The target is hydrogenase maturation protease.

Target sequence: MKVLVMGLGNLLMNDDAVGVLAVQELKKLYRDTDTLRIIDGGTLGLDLIHYLEWADKLIIVDGVNLNLPAGTVVRIEGEDINVVFESKLSPHQMGLKDILLAAELIDCRPSDIVLFGIQTKNIDMEMNLSEEVKNNLPKLLDHVSKEIESFLR

Starting minibinder sequence: MSRIKRIIRQLIRIIKSGPSPEARRRFFELIEELIEEAKGEDPELRKKVFELAEFLIREFLSQ

A model of the two together, with the target as the first chain:
């Protein structure tokens, strides 16, 4: 079982940075192995195809805009992933839907995809997380870690 | 379906290699082939291929 964890976001856009920041924290807890890779996917574009071809399981970590209280952590899988990619991810989640479509059409889409999202408060050109997102980042990390460990057993 | 897969992989490779007059000619030649191959597929697959082609064209032209 090969697990890819991918953080998305823009470090320059406060709460939109949360997925990348989460990956930075996860890299302190886990090392890349033959069965686990943890990457910042926000700048890779079509280079993501290489990582998707390797993976059996994809775990996405990103900010979401689902009209929930700021800092709310959610787990989204299955058909609901596509709905979230259309309109509910941060405004700088560019091209992931289309890259996953490419992977599907070339028979390299991971069979199991899950998104761990955190409801953002602010998406502005600032560097700091909102207090609500900052305070709930450990909960997001705990949920992602449990997902990683459930597949590595 | 295997020809569609091969054309998509070639298009991605051309985008990654960067723009040139030769790459532009080859890219749009492959887009035409992709669209033609998709016409022989069921409506759901055809729609997906057209959506991806549109995305790949934007990616190529934005270089």
């Amino acid at each position: 079982m090969k697990v890819l964890v991918m953080g998305l976001g823009n470090l320059l856009m406060n709460d939109d940075a949360v997925g990348v920041l989460a990956v930075q924290e996860l890299k302190k807890l886990y090392r890349d192995t033959d069965t686990l890779r943890i990457i910042d996917g926000g700048t890779l574009g079509l280079d993501l195809i290489h990582y998707l071809e390797w993976a059996d399981k994809l775990i996405i970590v990103d900010g979401v805009n689902l009209n929930l209280p700021a800092g709310t952590v959610v787990r989204i899988e299955g058909e609901d992933i596509n709905v979230v990619f259309e309109s509910k991810l941060s405004p700088h989640q560019m091209g992931l839907k289309d890259i996953l479509l490419a992977a599907e059409l070339i028979d390299c889409r991971p069979s199991d995809i899950v998104l761990f999202g955190i409801q953002t408060k602010n998406i502005d050109m600032e560097m700091n997380l909102s207090e609500e997102v900052k305070n709930n980042l450990p909960k997001l990390l705990d949920h992602v870690s449990k997902e990683i460990e459930s597949f590595l057993r | 379906m295997s020809r569609i897969k091969r054309i998509i992989r070639q298009l991605i490779r051309i985008i990654k290699s960067g723009p040139s007059p030769e790459a532009r000619r080859r890219f749009f030649e492959l887009i035409e082939e992709l669209i033609e191959e998709a016409k022989g597929e069921d409506p759901e697959l055809r729609k997906k291929v057209f959506e991806l082609a549109e995305f790949l064209i934007r990616e190529f032209l934005s270089q």

All structures here are predicted, and every verdict on binding is computed from them rather than measured.

## Mutant 1

Ile12→Ala + Phe55→Trp alters two binder helices: Ile12 in helix 1 rests on target Leu46, and Phe55 in helix 3 on target Gly95 and Asp98. With these changes, the binder is predicted to hold the target far less firmly. No reliable pose emerges, so neither change can be singled out.

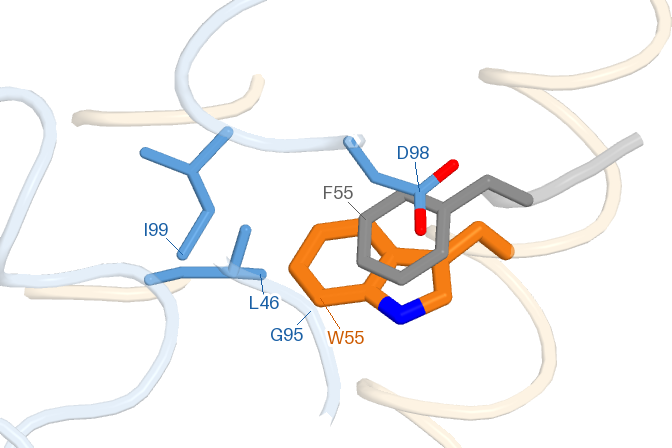
Phe55→Trp, with the old side chain gray, the new one orange, and target Leu46, Gly95, Asp98 and Ile99 blue. These views use one predicted model apiece and draw its polar contacts as dashes; the description keeps to bonds found in a majority of the models.

## Mutant 2

Phe55→Ile removes the ring lying against target Gly95 and Asp98. This appears to have little effect on predicted binding. Isoleucine keeps only the Asp98 contact, and binder Glu51 loses its salt bridge to target Lys97, suggesting that neither ring nor bridge is essential.

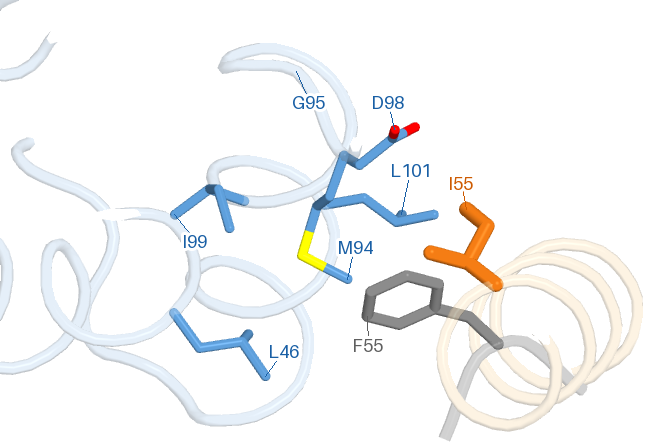
Phe55→Ile beside target Gly95, Asp98 and Ile99.

## Mutant 3

In Leu45→Lys + Lys48→Glu, the original leucine only grazes target Leu105, while Lys48 lies along target Leu101 and Leu105 and pairs with Glu104. The computed outcome is a loss of engagement. The pose is uncertain; repulsion between Glu48 and target Glu104 is plausible, but Lys45 may also contribute.

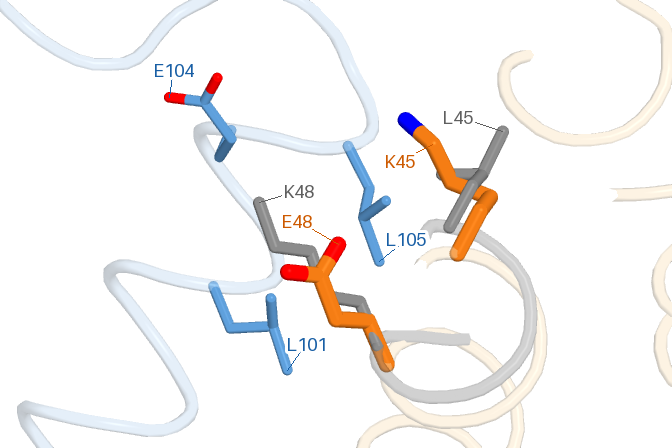
Leu45→Lys + Lys48→Glu near target Leu101, Glu104 and Leu105.

## Mutant 4

Phe55→Trp alone enlarges the ring over target Gly95 and Asp98. The modelled binder holds the target about as firmly as before. Tryptophan also reaches target Leu46 and Ile99 and hydrogen-bonds to Asp98, for no net gain. Its tolerance here implicates Ile12→Ala, alone or in combination, in the first mutant's loss.

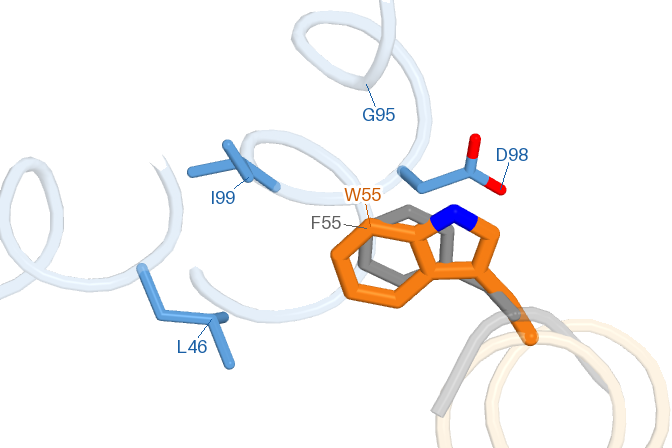
Phe55→Trp among target Leu46, Gly95, Asp98 and Ile99.

## Mutant 5

Arg9→Gln neutralizes a helix 1 residue that forms a salt bridge with target Glu53 and leans on Ile106. Predicted binding appears essentially unchanged. Glutamine keeps the Ile106 contact without the bridge, so that charge pair seems dispensable in this design.

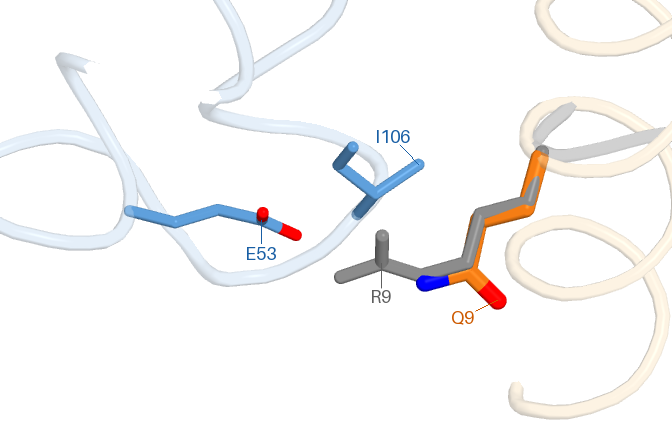
Arg9→Gln beside target Glu53 and Ile106.

## Mutant 6

Lys16→Leu replaces a helix 1 lysine that lies against target Asp47 and pairs with its charge. The computed outcome is improved engagement, making this the best design so far. Leucine contacts target Leu46, Asp47 and His50, while binder Ile12 gains target Ile49 and binder Phe55 gains target Ile99. Broader nonpolar packing probably outweighs the salt bridges lost here and at binder Glu51.

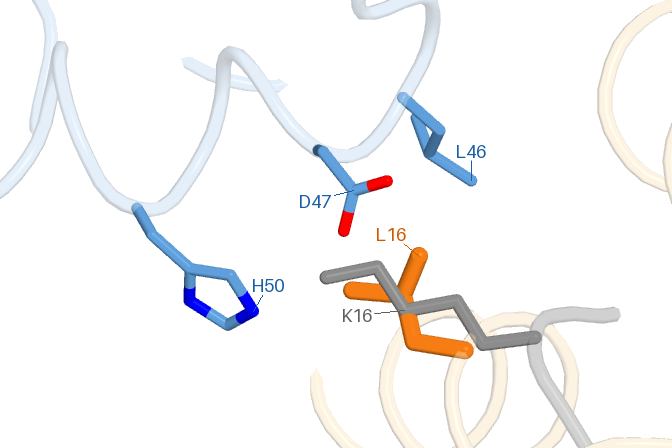
Lys16→Leu with target Leu46, Asp47 and His50.

## Mutant 7

With Leu16 carried forward, Ile12→Val trims a side chain touching target Leu46 and Ile49. The binder is expected to hold the target less firmly. Valine makes no consistent contact and is probably too short to reach this hydrophobic patch.

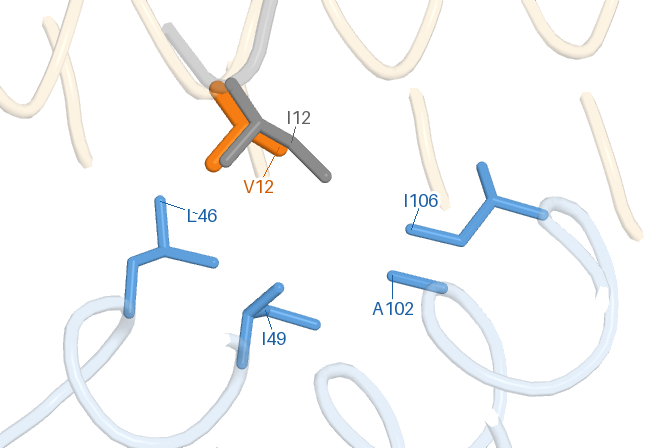
Ile12→Val facing target Leu46, Ile49, Ala102 and Ile106.

## Mutant 8

Arg9→His replaces an arginine that, in the best design so far, pairs with target Glu53, rests on Ile106 and hydrogen-bonds to its backbone. The change appears to impair predicted binding. Histidine retains only the packing. Since glutamine loses the salt bridge harmlessly in the starting design, the cost may lie in the backbone bond or the ring's fit.

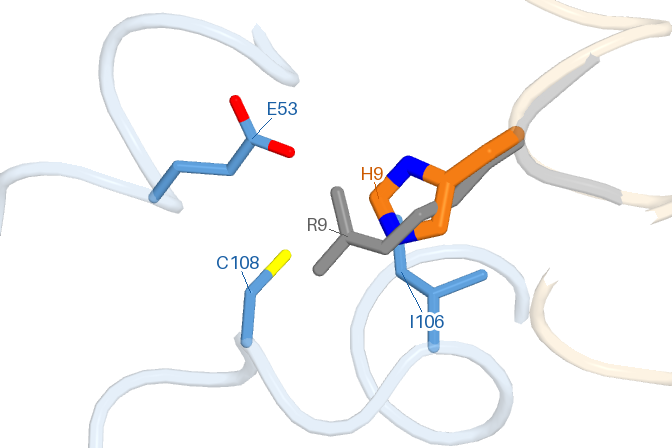
Arg9→His near target Glu53, Ile106 and Cys108.

## Mutant 9

Leu16→Glu puts an acid where leucine meets target Leu46, Asp47 and His50. The modelled result is weaker engagement. Glutamate touches and hydrogen-bonds to His50, but gives up Leu46 and sits near the negative Asp47. Repulsion and lost packing likely outweigh the new bond.

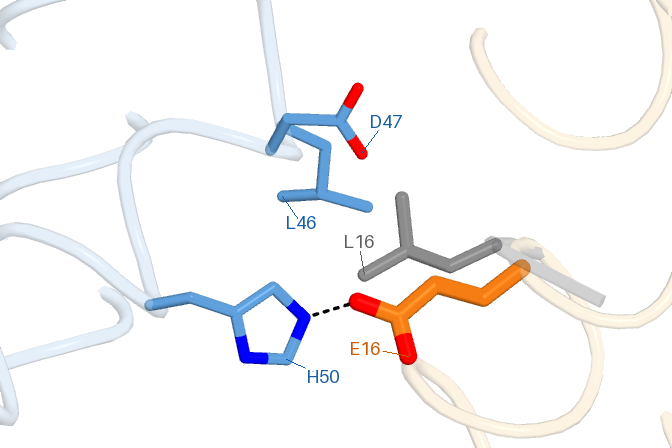
Leu16→Glu beside target Leu46, Asp47 and His50.

## Mutant 10

Lys48→Leu exchanges the lysine that spans target Leu101 and Leu105 and pairs with Glu104. With leucine, the predicted hold is far weaker. Only the Leu101 contact survives. Lysine probably suits this spot because its long stem covers nonpolar surface while its charged tip reaches the acid.

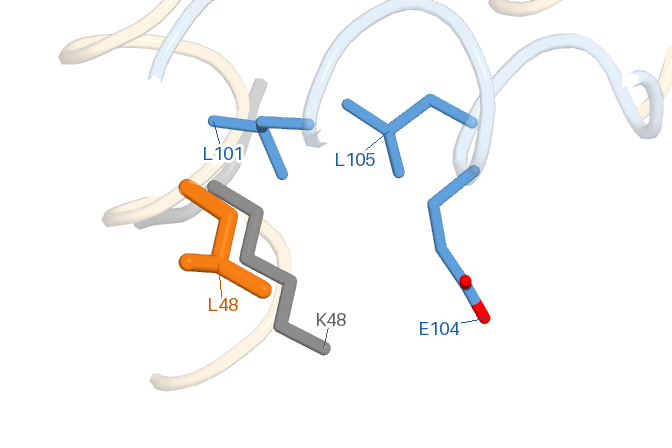
Lys48→Leu with target Leu101, Glu104 and Leu105.

## Mutant 11

Leu52→Tyr introduces a ring where helix 3 meets target Ala102 and Leu105. This appears to impair modelled binding severely, and no dependable pose is found. The helices probably approach too closely at Ala102 to admit tyrosine.

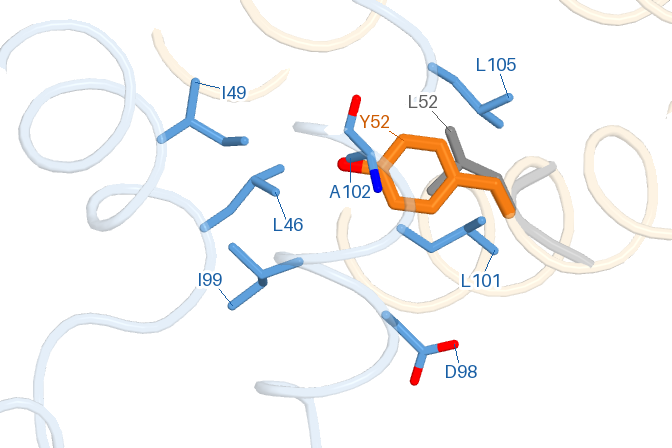
Leu52→Tyr, laid onto the earlier design's pose, near target Leu101, Ala102 and Leu105.

## Mutant 12

Ile8→Val shortens a helix 1 residue nestled against target Leu105 and Ile106. The computed outcome is a large loss of engagement. Valine keeps Ile106, but both it and binder Lys48 lose Leu105, suggesting that a single methyl group supports the packing around that target leucine.

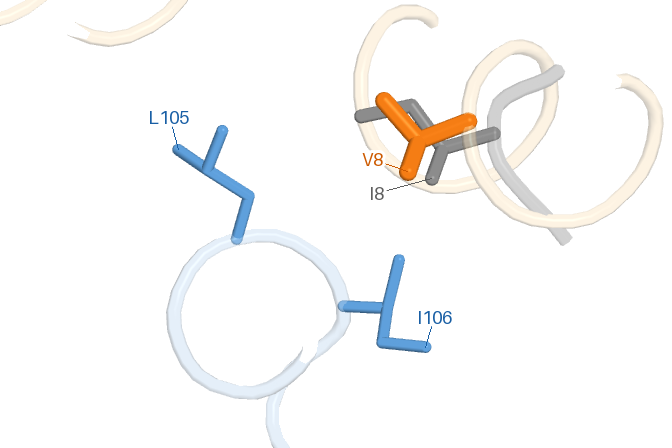
Ile8→Val beside target Leu105 and Ile106.

## Mutant 13

Phe55→Leu + Leu56→Pro changes neighbours in helix 3, the first contacting target Asp98 and Ile99, the second just brushing target Leu46. The binder is predicted to grip far less firmly, and its placement is unclear. Proline may disrupt the helix, although its effect is not separated from that of Leu55.

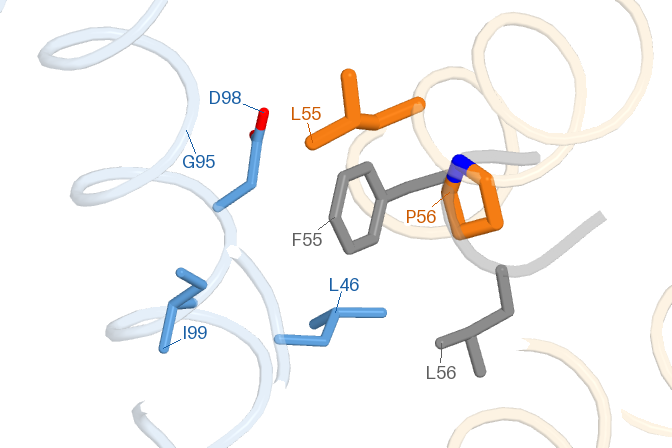
Phe55→Leu + Leu56→Pro near target Leu46, Asp98 and Ile99.

## Mutant 14

Ile8→Asn substitutes an amide for the hydrocarbon against target Leu105 and Ile106. Predicted binding appears to suffer greatly. There is no trustworthy pose to inspect, but a short polar residue presumably covers these nonpolar side chains poorly, consistent with even valine falling short.

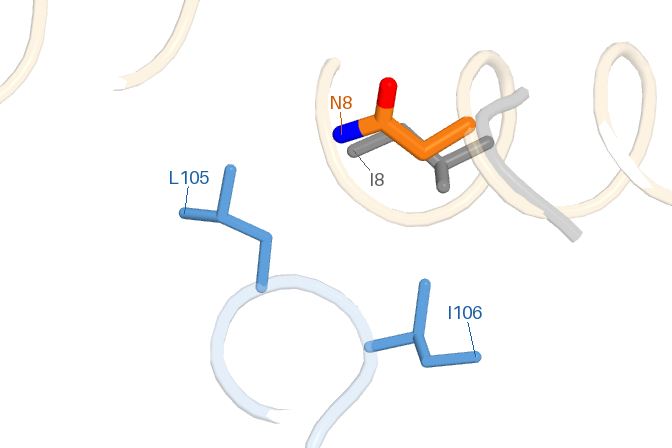
Ile8→Asn with target Leu105 and Ile106.

## Mutant 15

Ile12→Met places a longer, flexible chain where isoleucine meets target Leu46 and Ile49. Computed engagement shows no real change, and isoleucine stays. Methionine keeps both contacts and adds target Ile106. The position seems to need sufficient hydrophobic reach, with little reward for more.

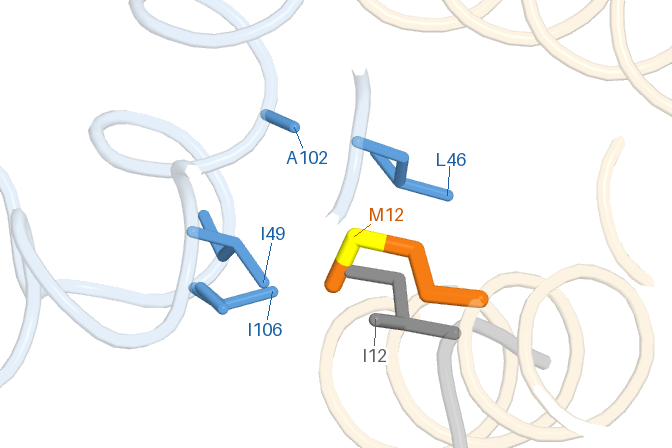
Ile12→Met among target Leu46, Ile49, Ala102 and Ile106.

## Mutant 16

Leu56→Phe enlarges a residue that hardly reaches target Leu46. With it, the binder is predicted to hold the target more firmly, and Phe56 joins Leu16 in the best design so far. The ring settles against Leu46, probably filling spare room, which seems to outweigh binder Lys48 and Leu52 slipping off target Leu105.

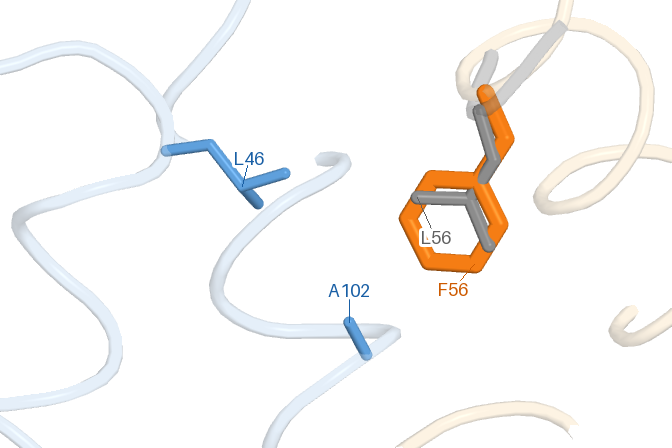
Leu56→Phe beside target Leu46 and Ala102.

## Mutant 17

Lys5→Arg + Ile15→Asn alters helix 1, where Lys5 touches target Ile106 and pairs with Asp107, and Ile15 rests on target Leu46. The pair appears to weaken modelled binding sharply. Arginine contacts target Leu105, Ile106 and Asp107 and hydrogen-bonds to the Leu105 backbone, but lacks the salt bridge. Asparagine still touches target Leu46, which binder Ile12 loses and binder Phe55 gains. The missing bridge or the polar group against leucine could each be responsible.

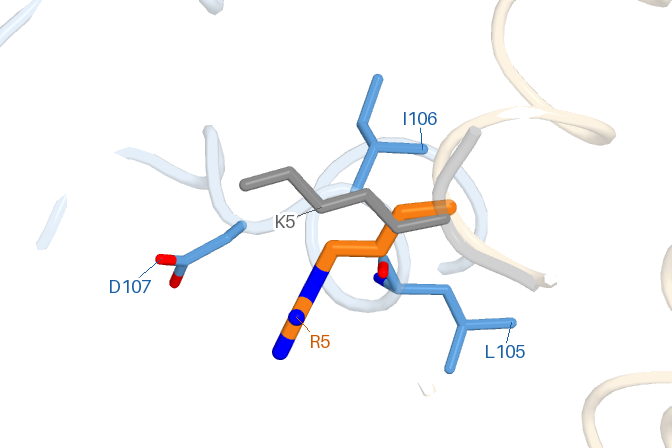
Lys5→Arg near target Leu105, Ile106 and Asp107.

## Mutant 18

Glu51→Gln + Leu52→Val changes a glutamate that skims target Leu101 and a leucine that now contacts only target Ala102. The predicted outcome is improved engagement, and both changes are kept. Gln51 hydrogen-bonds to target Asp98 and rests on Leu101, Val52 meets target Leu101, Ala102 and Leu105, and binder Phe56 gains target Ala102. Removing a negative charge near Asp98 may help, as may a smaller residue that lets the helix seat closely, but their contributions cannot be separated.

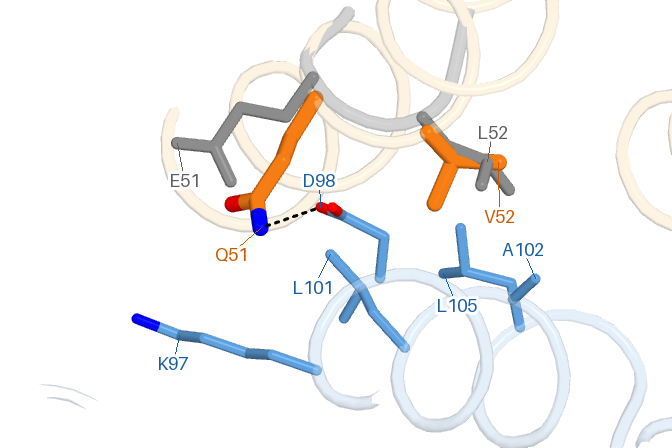
Glu51→Gln + Leu52→Val with target Asp98, Leu101, Ala102 and Leu105.

## The resulting design

The best design overall carries Lys16→Leu + Glu51→Gln + Leu52→Val + Leu56→Phe. It is predicted to bind far better than the starting design, with a confidently modelled interface.

Final sequence: MSRIKRIIRQLIRIILSGPSPEARRRFFELIEELIEEAKGEDPELRKKVFQVAEFFIREFLSQ

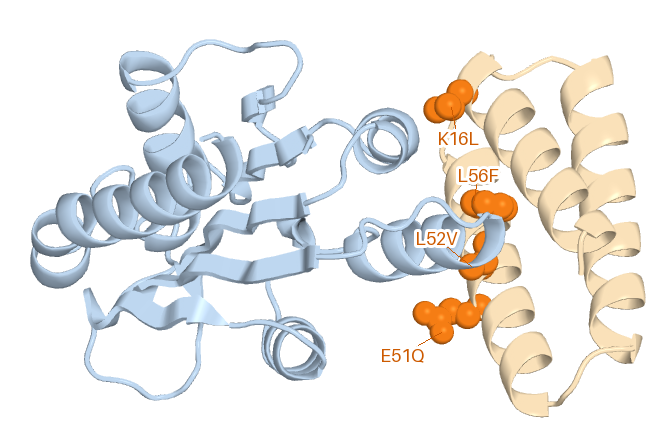
The whole final complex, with the target pale blue, the binder pale orange and side chains that differ from the start as orange spheres.

The predictions favor a binder whose helices 1 and 3 cover two nonpolar regions of the target, one around Leu46 and Ile49, the other comprising Leu101, Ala102, Leu105 and Ile106. On helix 1, that means isoleucine at position 8, isoleucine or methionine at 12, leucine at 16 and probably a hydrophobic residue at 15. On helix 3, it means phenylalanine at 56 and a compact valine at 52 together with glutamine at 51, while 55 accepts phenylalanine, isoleucine or tryptophan.

Around this core, the favored design meets the target's acids with basic side chains: binder Lys48 with target Glu104 and, on less clear evidence, binder Arg9 with target Glu53 and binder Lys5 with target Asp107. The predictions argue against shorter or polar residues at binder position 8, shorter ones at 12, histidine at 9, an acid at 16, loss of the lysine at 48, a bulky ring at 52 and, probably, proline within helix 3.